# A nanobody against the helix and loops of a Pseudomonas integrase

The surface covered by this binder consists of a helix and the loops beside it. The helix presents charged and aliphatic side chains, while the glycine-rich loops expose their backbone. The target is a tyrosine-type recombinase/integrase from Pseudomonas, possibly a single domain of it, and the binder is a nanobody (VHH).

Target sequence: MPERDVLLLWLTHTTGLRVTELAQLEISNVLHPSGSVRSEVHLSSAITKGARARNVYLTHARCIDALKRWLDVRLQRGWGGGWI

Starting nanobody: QVQLQESGGGLVQAGGSLRLSCAASGHTDYIYVTGWFRQAPGKEREFVGAITKFYGTTSYADSVKDRFTISRDNAKNTVYLEMNNLKPEDTAVYYCAANGITKYGYRSPRAYNYWGQGTQVTVSS

Structure prediction before any mutation:
């Protein structure tokens, strides 16, 4: 899916997220309940799989755009489990 | 809380057109998808179409594809269902629904937390 591939490229390059960390993200990690995109995403040690918990930052406009495009596609499937 | 109100239903001859409106109020920033469903007597609610929050991506049931169009006006918090080339089998109560975050995809009625009261569409032959 091209929207997913674009998002993965932007996330890995702008935030340093590992593919295994991306696979563990939940929608609440990237969205506020109000529907706005979180600028700071907390990665718990559960997500980092034995690495230190850390924060990454979703501040690059093209990364935020790619996220929103993928979220629109993903809504069709619902939000159970990882959204990537 | 989100409140939804449909309008624009009525009686129309086969081949005609109608536009339904779904006005949303309350915490509308929490709406990620707005869906249209319809229910004919003795049948379960069926998916008609939906529009998504960020880029307005639309999806339609095969039975209405190329005849129905969903659009929105964000300034009015209103979603529209434009129905063209109407057929007697389109006769139903039409509902708009709005989704928060659920484990179901938006084609399922279970995905929707908020529902309007419905508007009757009757297509005469």
């Amino acid at each position: 899916m091209p929207e997913r591939d674009v998002l993965l490229l932007w996330l890995t390059h702008t935030t340093g997220l590992r593919v295994t960390e991306l696979a563990q993200l939940e929608i609440s990690n990237v969205l506020h309940p109000s529907g706005s995109v979180r600028s700071e995403v907390h990665l718990s040690s559960a997500i980092t799989k034995g690495a230190r918990a850390r924060n990454v930052y979703l501040t690059h406009a093209r990364c935020i755009d790619a996220l929103k495009r993928w979220l629109d596609v993903r809504l069709q499937r619902g939000w159970g489990g990882g959204w990537i | 809380q989100v409140q939804l109100q449909e309008s624009g239903g009525g009686l129309v001859q086969a081949g005609g057109s109608l536009r339904l409106s779904c006005a949303a109020s309350g915490h509308t920033d929490y709406i990620y998808v707005t869906g249209w469903f319809r229910q004919a007597p003795g049948k379960e609610r069926e998916f008609v179409g939906a529009i998504t929050k960020f880029y307005g991506t639309t999806s339609y049931a095969d039975s209405v594809k190329d005849r129905f169009t969903i659009s929105r006006d964000n300034a009015k918090n209103t979603v529209y269902l434009e129905m063209n080339n109407l057929k007697p089998e389109d006769t139903a109560v039409y509902y708009c629904a709005a989704n928060g975050i659920t484990k179901y995809g938006y084609r399922s009625p279970r995905a929707y937390n908020y529902w309007g009261q419905g508007t009757q569409v009757t297509v005469s032959s």

Residues are numbered sequentially along each chain, without an antibody numbering scheme. Structures and outcomes alike come from prediction, with nothing measured in a laboratory.

Every substitution is in the binder. Each variant is built on and compared with the reference, the leading design at that point. The first reference is the starting nanobody, which has no reliably predicted placement on the target.

## CDR2 and the helix face

Phe54Leu/Arg107Asp is computed to be unfavorable. It shrinks an aromatic side chain in CDR2 and reverses a charge in CDR3. Neither the reference nor the variant docks convincingly, so there are no contacts to explain the difference.

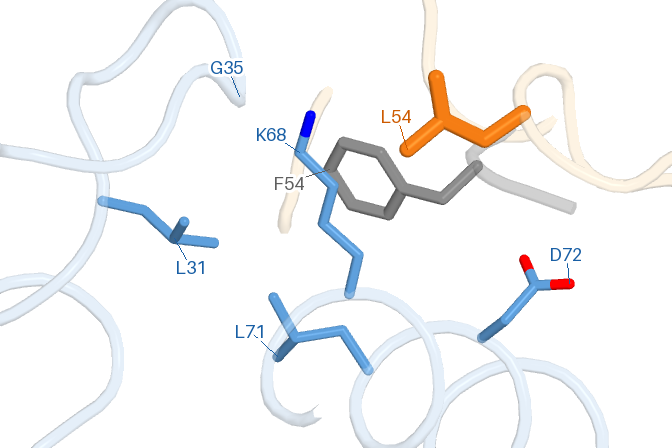
Phe54Leu near target Leu31, Gly35, Lys68, Leu71 and Asp72, with the old side chain gray, the new one orange and target residues blue. Throughout, dashed lines are the polar contacts of just the one model drawn; the text goes by what most predictions agree on, which may be fewer bonds.

Tyr55His, by contrast with the starting sequence, is computed to be favorable and becomes the reference. A defined complex now appears. Binder His55 hydrogen-bonds to target Asp65 and lies against Lys68 and Arg69, while its backbone bonds to Asp72. The compact imidazole plausibly reaches the Asp65 carboxylate at a better distance than the longer phenol can.

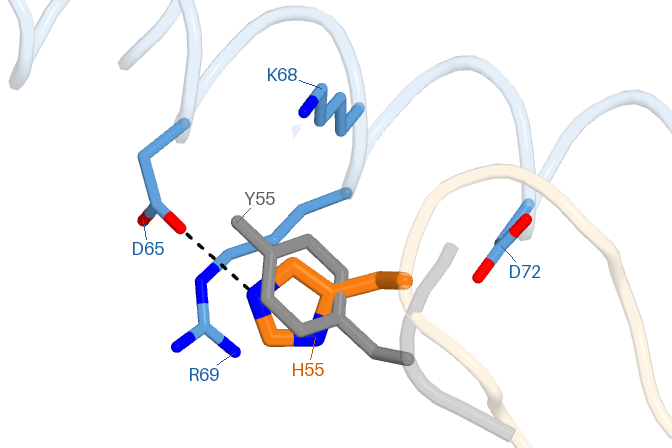
Tyr55His beside target Asp65, Lys68, Arg69 and Asp72.

The pair Tyr32Ser/Phe54Leu is computed to be strongly unfavorable, and the defined complex is lost. In the reference, binder Tyr32 of CDR1 hydrogen-bonds to the backbone of target Pro33 and Gly35 and touches Leu75. Binder Phe54 nestles among target Leu31, Gly35, Lys68, Leu71, Asp72 and Leu75. Smaller side chains probably leave this largely hydrophobic patch underfilled, though either change could be responsible.

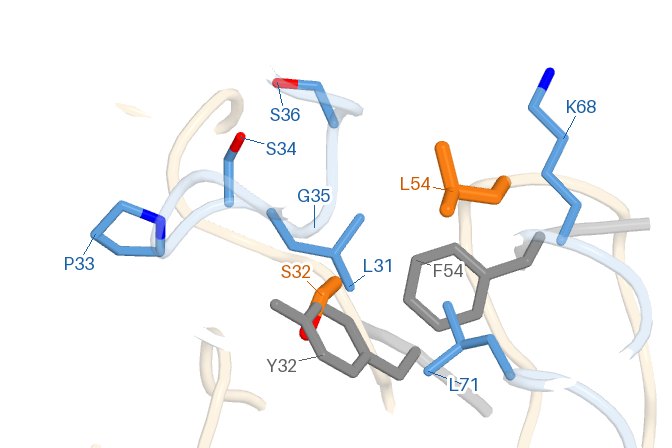
Tyr32Ser and Phe54Leu near target Leu31, Pro33, Gly35, Lys68 and Leu71.

## CDR3 and the end of the helix

On its own, Tyr106Arg is computed to be strongly unfavorable. The binder's tyrosine rests against target Leu75 and Gln76, whereas the arginine variant cannot be placed with any certainty. In this CDR3, a flexible, charged chain apparently cannot stand in for the flat ring.

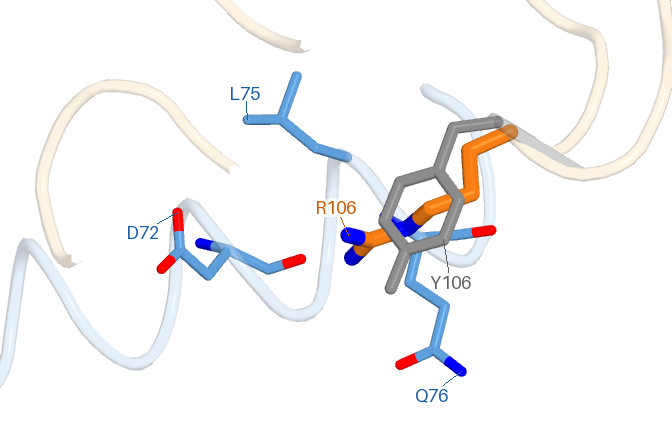
Tyr106Arg, laid onto the earlier design's pose, with target Asp72, Leu75 and Gln76.

Thr102Tyr is also computed to be unfavorable. Binder Thr102 makes a backbone-to-backbone hydrogen bond with target Trp79, and with tyrosine the docking becomes uncertain. A large ring may prevent the close approach that such a bond requires.

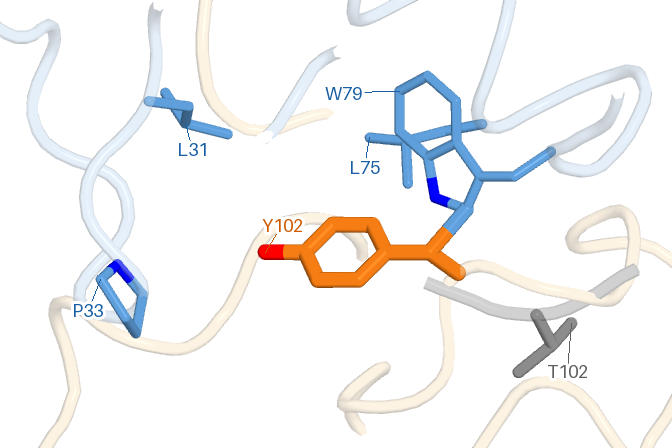
Thr102Tyr near target Leu31, Pro33, Leu75 and Trp79.

Together, Thr57Lys/Ile101Leu are computed to be favorable, and both carry forward. Binder residue 57 gives up its hydrogen bond to target Asp72, but the lysine lies along both Asp72 and Val73, where its positive charge may suit the nearby carboxylate. Binder Leu101 meets target Ile27 and Trp79, as isoleucine does.

Elsewhere, binder Tyr32 gains a bond to the backbone of target His32, and binder Phe54 loses touch with Leu75. These mixed changes do not show which substitution helps.

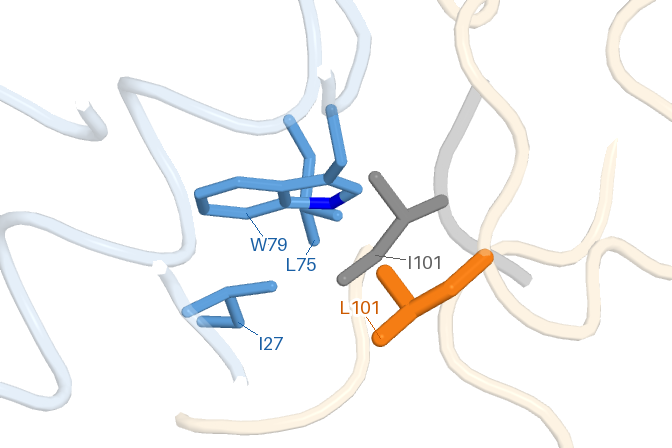
Ile101Leu with target Ile27, Leu75 and Trp79.

## The loops on either side

For Tyr30His/Lys57Tyr, the effect is computed to be strongly unfavorable. Binder Tyr30 covers target Pro33 and Ser34, which histidine only grazes. Binder Tyr57 keeps the lysine's contacts with target Asp72 and Val73 but lacks its charge. Binder Tyr32, though unchanged, loses its bonds to the backbone of target His32, Pro33 and Gly35. One reading is that Tyr30 helps hold CDR1 in place.

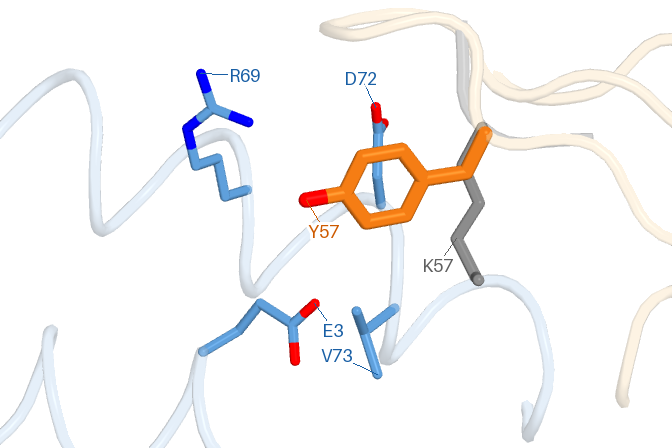
Lys57Tyr near target Glu3, Arg69, Asp72 and Val73.

Asn99Val/Tyr104Gly/Tyr106Arg is computed to be strongly favorable and becomes the reference. Binder residue 99 has no lasting contact with the target in either form. Binder Tyr104 only skims target Arg77, Gly78 and Trp79, and the glycine just brushes Gly78. Binder Arg106 trades the tyrosine's packing for a hydrogen bond to the backbone of target Leu75, near the helix end, where free carbonyls can accept bonds from a guanidinium group.

The rest of the binder adjusts: Tyr32 shifts its packing from target Gly35 to Pro33, Thr52 meets Gln76, Phe54 regains Leu75, and Thr102 loses its bond with Trp79. Since Tyr106Arg alone was unfavorable in an earlier reference, context matters. Gly104 may give the loop freedom to position the arginine, but no variant isolates that effect.

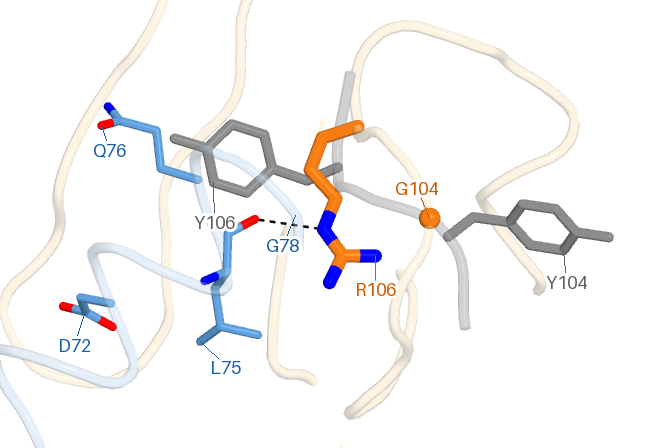
Tyr104Gly and Tyr106Arg with target Asp72, Leu75, Gln76 and Gly78.

The combination Val33Tyr/His55Glu/Thr58Gln is computed to be strongly unfavorable, leaving no dependable model of the complex. In the reference, binder Val33 touches target Leu75, binder His55 bonds to Asp65, and the backbone of binder Thr58 bonds to Gln76. Glutamate at 55 would bring negative charge close to target Asp65 and Asp72, and tyrosine at 33 might crowd Leu75. Their separate effects are unknown.

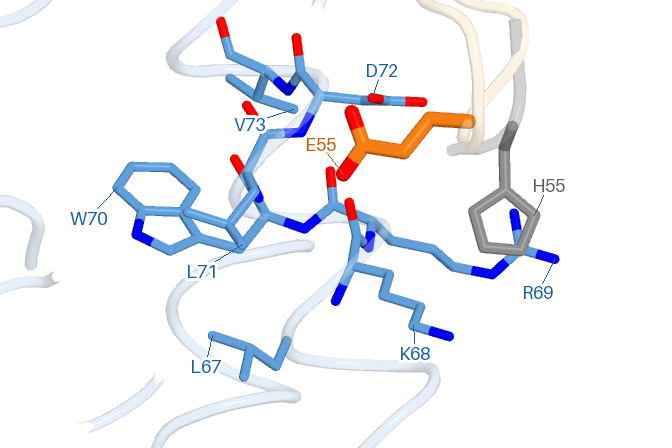
His55Glu, laid onto the earlier design's pose, near target Lys68, Arg69, Leu71 and Asp72.

Tyr30Val/Leu101Ile is likewise computed to be strongly unfavorable. Binder Val30 falls short of target Pro33 and Ser34, while binder Ile101 keeps Ile27 but exchanges Trp79 for Leu31. Binder Tyr32 slides toward target Gly35 and loses its bonds to His32 and Pro33. As with Tyr30His, losing the tyrosine coincides with a disturbed neighbor, which points tentatively to position 30.

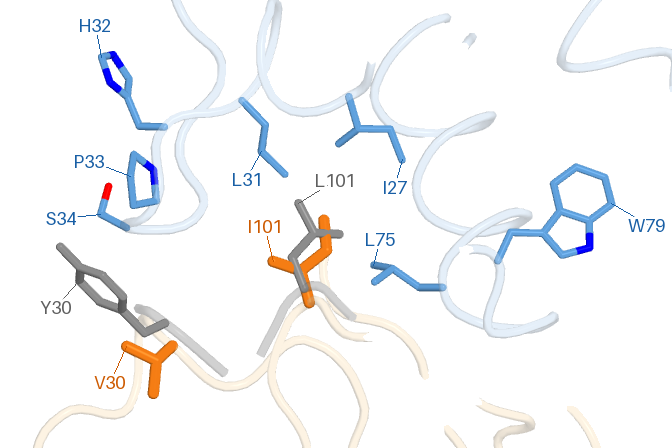
Tyr30Val and Leu101Ile with target Ile27, Leu31, Pro33, Ser34 and Trp79.

With Gly56Tyr/Thr102Trp/Arg106Ala, the change is computed to be strongly unfavorable, and the binder no longer settles in a clear position. The backbone of binder Gly56 normally bonds to target Asp72, and binder Thr102 lightly touches Trp79. Large rings may not fit at either site, and alanine cannot reproduce the bond from binder Arg106 to target Leu75.

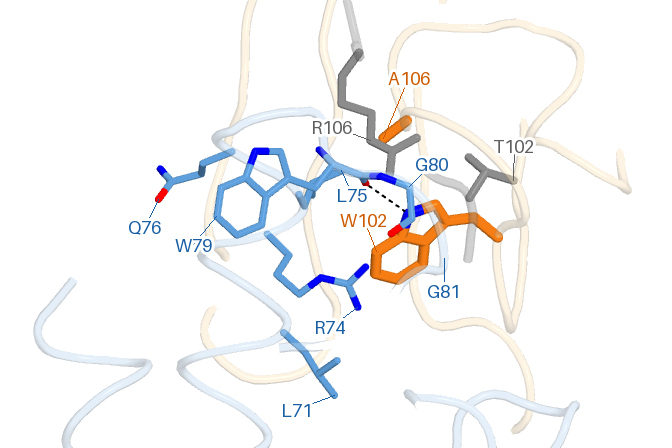
Thr102Trp and Arg106Ala near target Leu75, Gln76, Trp79 and Gly80.

Lys103Asn/Arg110Glu is computed to be favorable, and both substitutions are kept. Binder Lys103 leans on target Trp79, whereas asparagine hydrogen-bonds to the backbone of Gly80. A short amide is well suited to a glycine-rich loop with accessible peptide groups. Binder residue 110 stays clear of the target, so any contribution from its charge reversal is presumably indirect.

CDR3 also rearranges: Leu101 moves from target Ile27 to Gly80, Gly104 forms a backbone bond with Gly78, and Arg106 lies against Gly78. Binder Lys53 loses a bond to target Ser34, and binder Ser59 loses contact with Gln76.

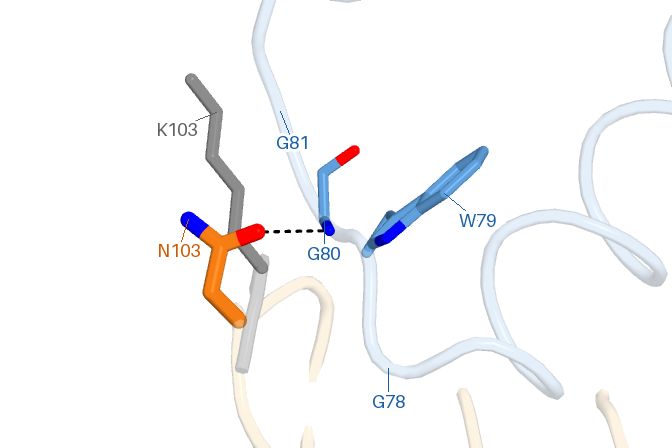
Lys103Asn beside target Gly78, Trp79, Gly80 and Gly81.

## Around target Asp72 and Leu75

The double substitution Thr52Tyr/His55Tyr is computed to be unfavorable. Binder Thr52 hydrogen-bonds to target Asp72 while touching Leu75 and Gln76; tyrosine preserves the packing but not the bond. Binder Tyr55 bonds to target Arg69 in place of Asp65. Binder Lys53 and Lys57 gain backbone bonds to Asp72, and Ser59 bonds to Gln76 as Thr58 lets go. These additions seemingly fail to offset the lost side-chain bonds to the aspartates.

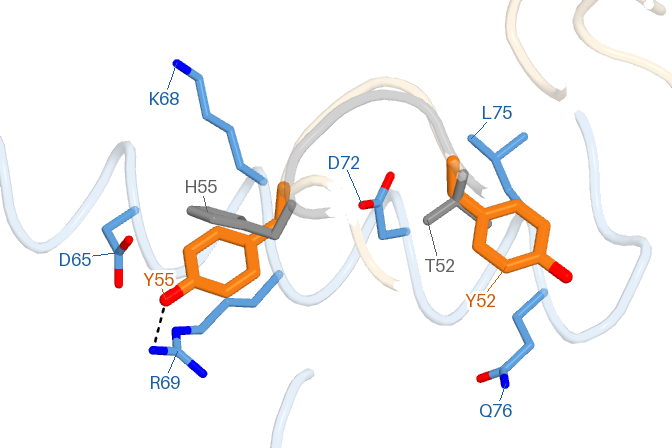
Thr52Tyr and His55Tyr with target Asp65, Arg69, Asp72, Leu75 and Gln76.

Thr52Leu alone is computed to be strongly unfavorable. Leucine still touches target Asp72, Leu75 and Gln76, but has no hydroxyl to offer the carboxylate. CDR1 loosens too: binder Asp29 leaves target Ser34, Tyr30 leaves Pro33, and Tyr32 loses its bond to His32. With the tyrosine result, this suggests that position 52 needs a small hydrogen-bond donor, whose fit affects the neighboring loop.

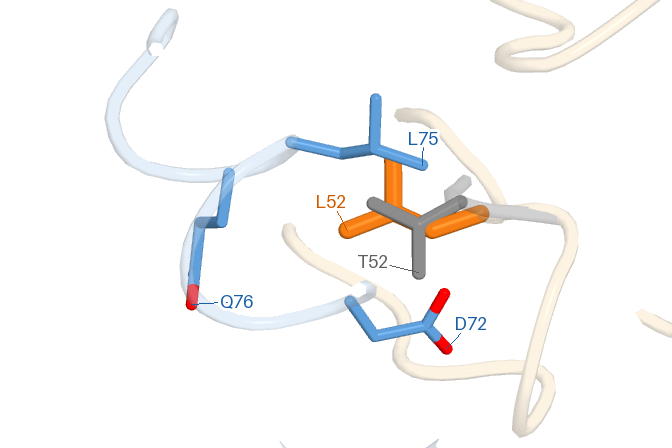
Thr52Leu against target Asp72, Leu75 and Gln76.

Introducing Phe54Tyr/Leu101Tyr is computed to be strongly unfavorable, and the predicted docking becomes unreliable. Binder Phe54 sits among target Leu31, Leu71 and Leu75, where an added hydroxyl might be buried without a partner. Binder Leu101 lies against target Gly80, where a ring might be too bulky. Either could account for the result.

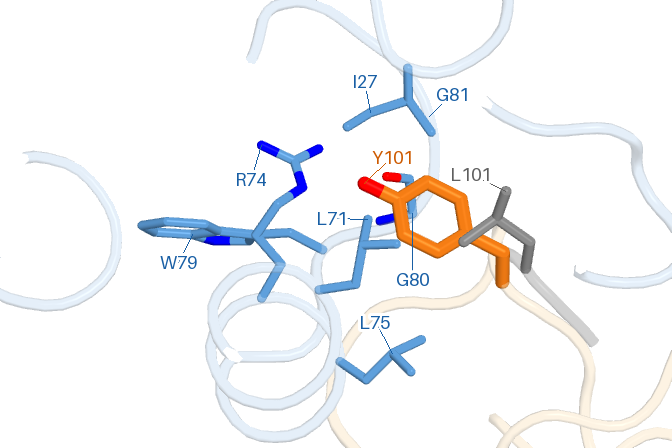
Leu101Tyr, laid onto the earlier design's pose, near target Ile27, Leu75, Trp79 and Gly80.

## CDR1 and CDR3 at the target's backbone

Asp29Glu/Leu101Pro/Arg106Lys is computed to be strongly unfavorable. Binder Glu29 retains contact with target Ser34, but binder Pro101 only brushes Leu75, Gly80 and Gly81. In the reference, binder Arg106 bonds to the backbone of target Leu75 and Trp79 and rests on Gln76 and Gly78; lysine merely grazes Gly78. Binder Asn103 loses its bond to Gly80, and binder Phe54 withdraws from Leu31 and Leu75.

Positive charge at 106 may therefore be insufficient without arginine's broad hydrogen-bonding group, although proline could also distort CDR3.

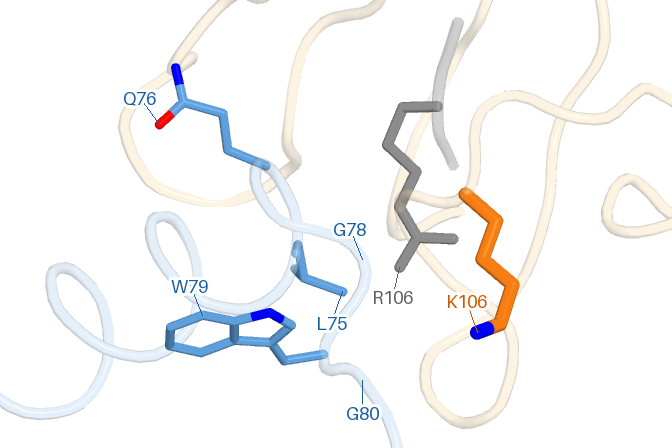
Arg106Lys with target Leu75, Gln76, Gly78, Trp79 and Gly80.

The variant Asp29Phe/Tyr30Thr/Arg106Ile is computed to be strongly unfavorable as well. Binder Phe29 still meets target Ser34, but Thr30 no longer reaches Pro33 or Ser34. Binder Ile106 touches target Gln76 and cannot make the arginine's hydrogen bonds. A new bond from binder Asn103 to the backbone of target Gly81 apparently does not compensate for losses on both sides of the interface.

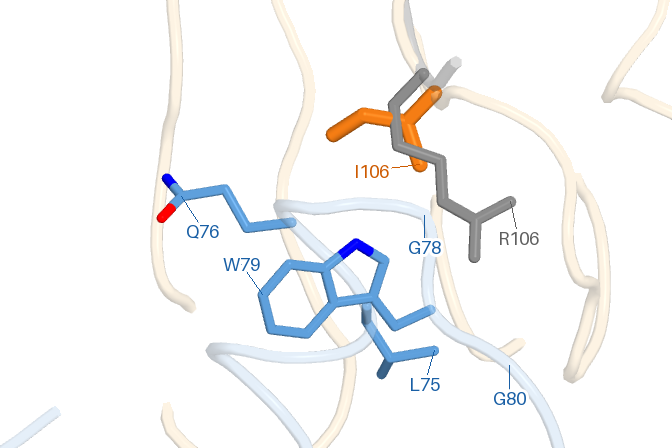
Arg106Ile with target Leu75, Gln76, Gly78, Trp79 and Gly80.

By itself, Tyr32Arg is computed to be strongly unfavorable, with no well-defined complex remaining. Binder Tyr32 fits against target Leu31, Pro33 and Leu75 while bonding to the backbone of His32, Pro33 and Gly35. Arginine can donate hydrogen bonds, but probably lacks the rigid shape needed here and would place a charge among leucines.

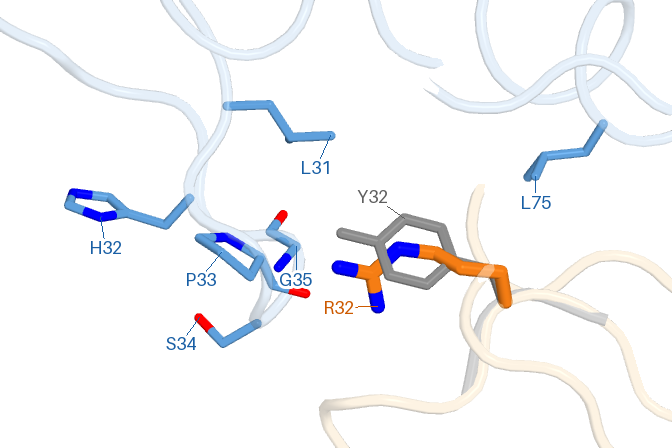
Tyr32Arg, laid onto the earlier design's pose, with target Leu31, His32, Pro33, Gly35 and Leu75.

Tyr30Phe/Tyr32Trp/Thr58Phe is computed to be strongly unfavorable. Binder Phe30 preserves contact with target Pro33 and Ser34, and binder Phe58 keeps the backbone bond to Gln76. Binder Trp32 touches target Leu31, Gly35 and Leu75 but makes none of the tyrosine's hydrogen bonds, and binder Phe54 loses Leu31 and Leu75. Position 32 is the likeliest cause, suggesting that aromatic character alone is not enough.

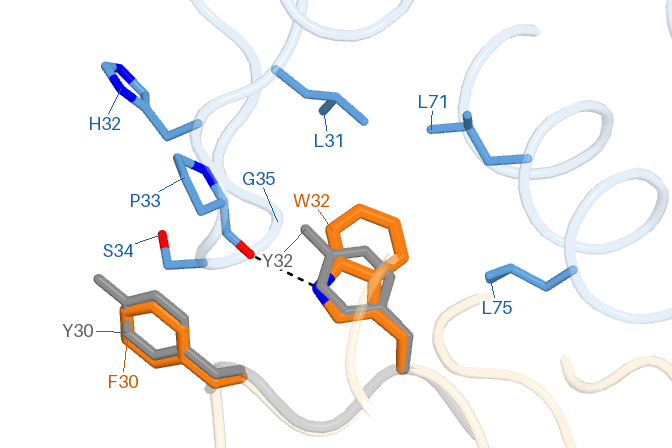
Tyr30Phe and Tyr32Trp near target Leu31, His32, Pro33, Ser34, Gly35 and Leu75.

## What this surface asks of a binder

The best design overall carries Tyr55His/Thr57Lys/Asn99Val/Ile101Leu/Lys103Asn/Tyr104Gly/Tyr106Arg/Arg110Glu. It is computed to be much more favorable than the start, and its interface is predicted with confidence.

Final nanobody: QVQLQESGGGLVQAGGSLRLSCAASGHTDYIYVTGWFRQAPGKEREFVGAITKFHGKTSYADSVKDRFTISRDNAKNTVYLEMNNLKPEDTAVYYCAAVGLTNGGRRSPEAYNYWGQGTQVTVSS

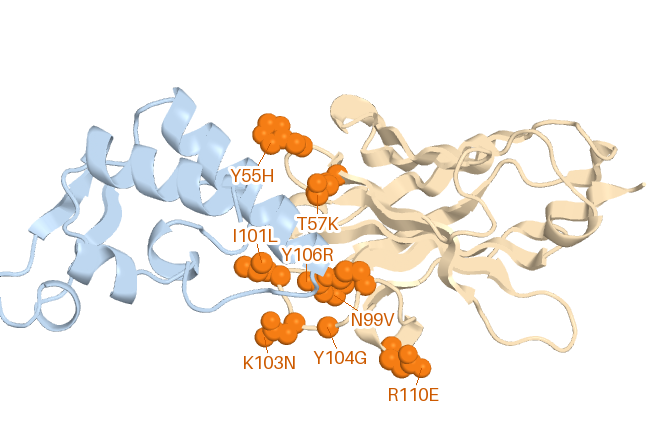
The final complex, with the target pale blue, the binder pale orange and side chains that differ from the start shown as orange spheres.

Along the helix, the predictions favor compact hydrogen-bonding side chains facing the aspartates: binder Thr52 for target Asp72 and binder His55 for Asp65. Binder Phe54 fills the neighboring patch of target Leu31, Leu71 and Leu75, although it was never varied alone.

At the target loop from Leu31 to Gly35, they favor binder Tyr32, whose ring supplies packing and whose hydroxyl can engage the backbone, supported by an aromatic residue such as Tyr30. At the helix end and glycine-rich loop, they favor binder Arg106 and Asn103 bonding to the target's backbone, in a CDR3 that also carries Gly104.

The predictions argue against larger side chains at binder positions 52 and 102 and against replacing Tyr32. Less directly, they disfavor shortening residue 30, placing an acid at 55, or removing Arg106 once the surrounding loop accommodates it.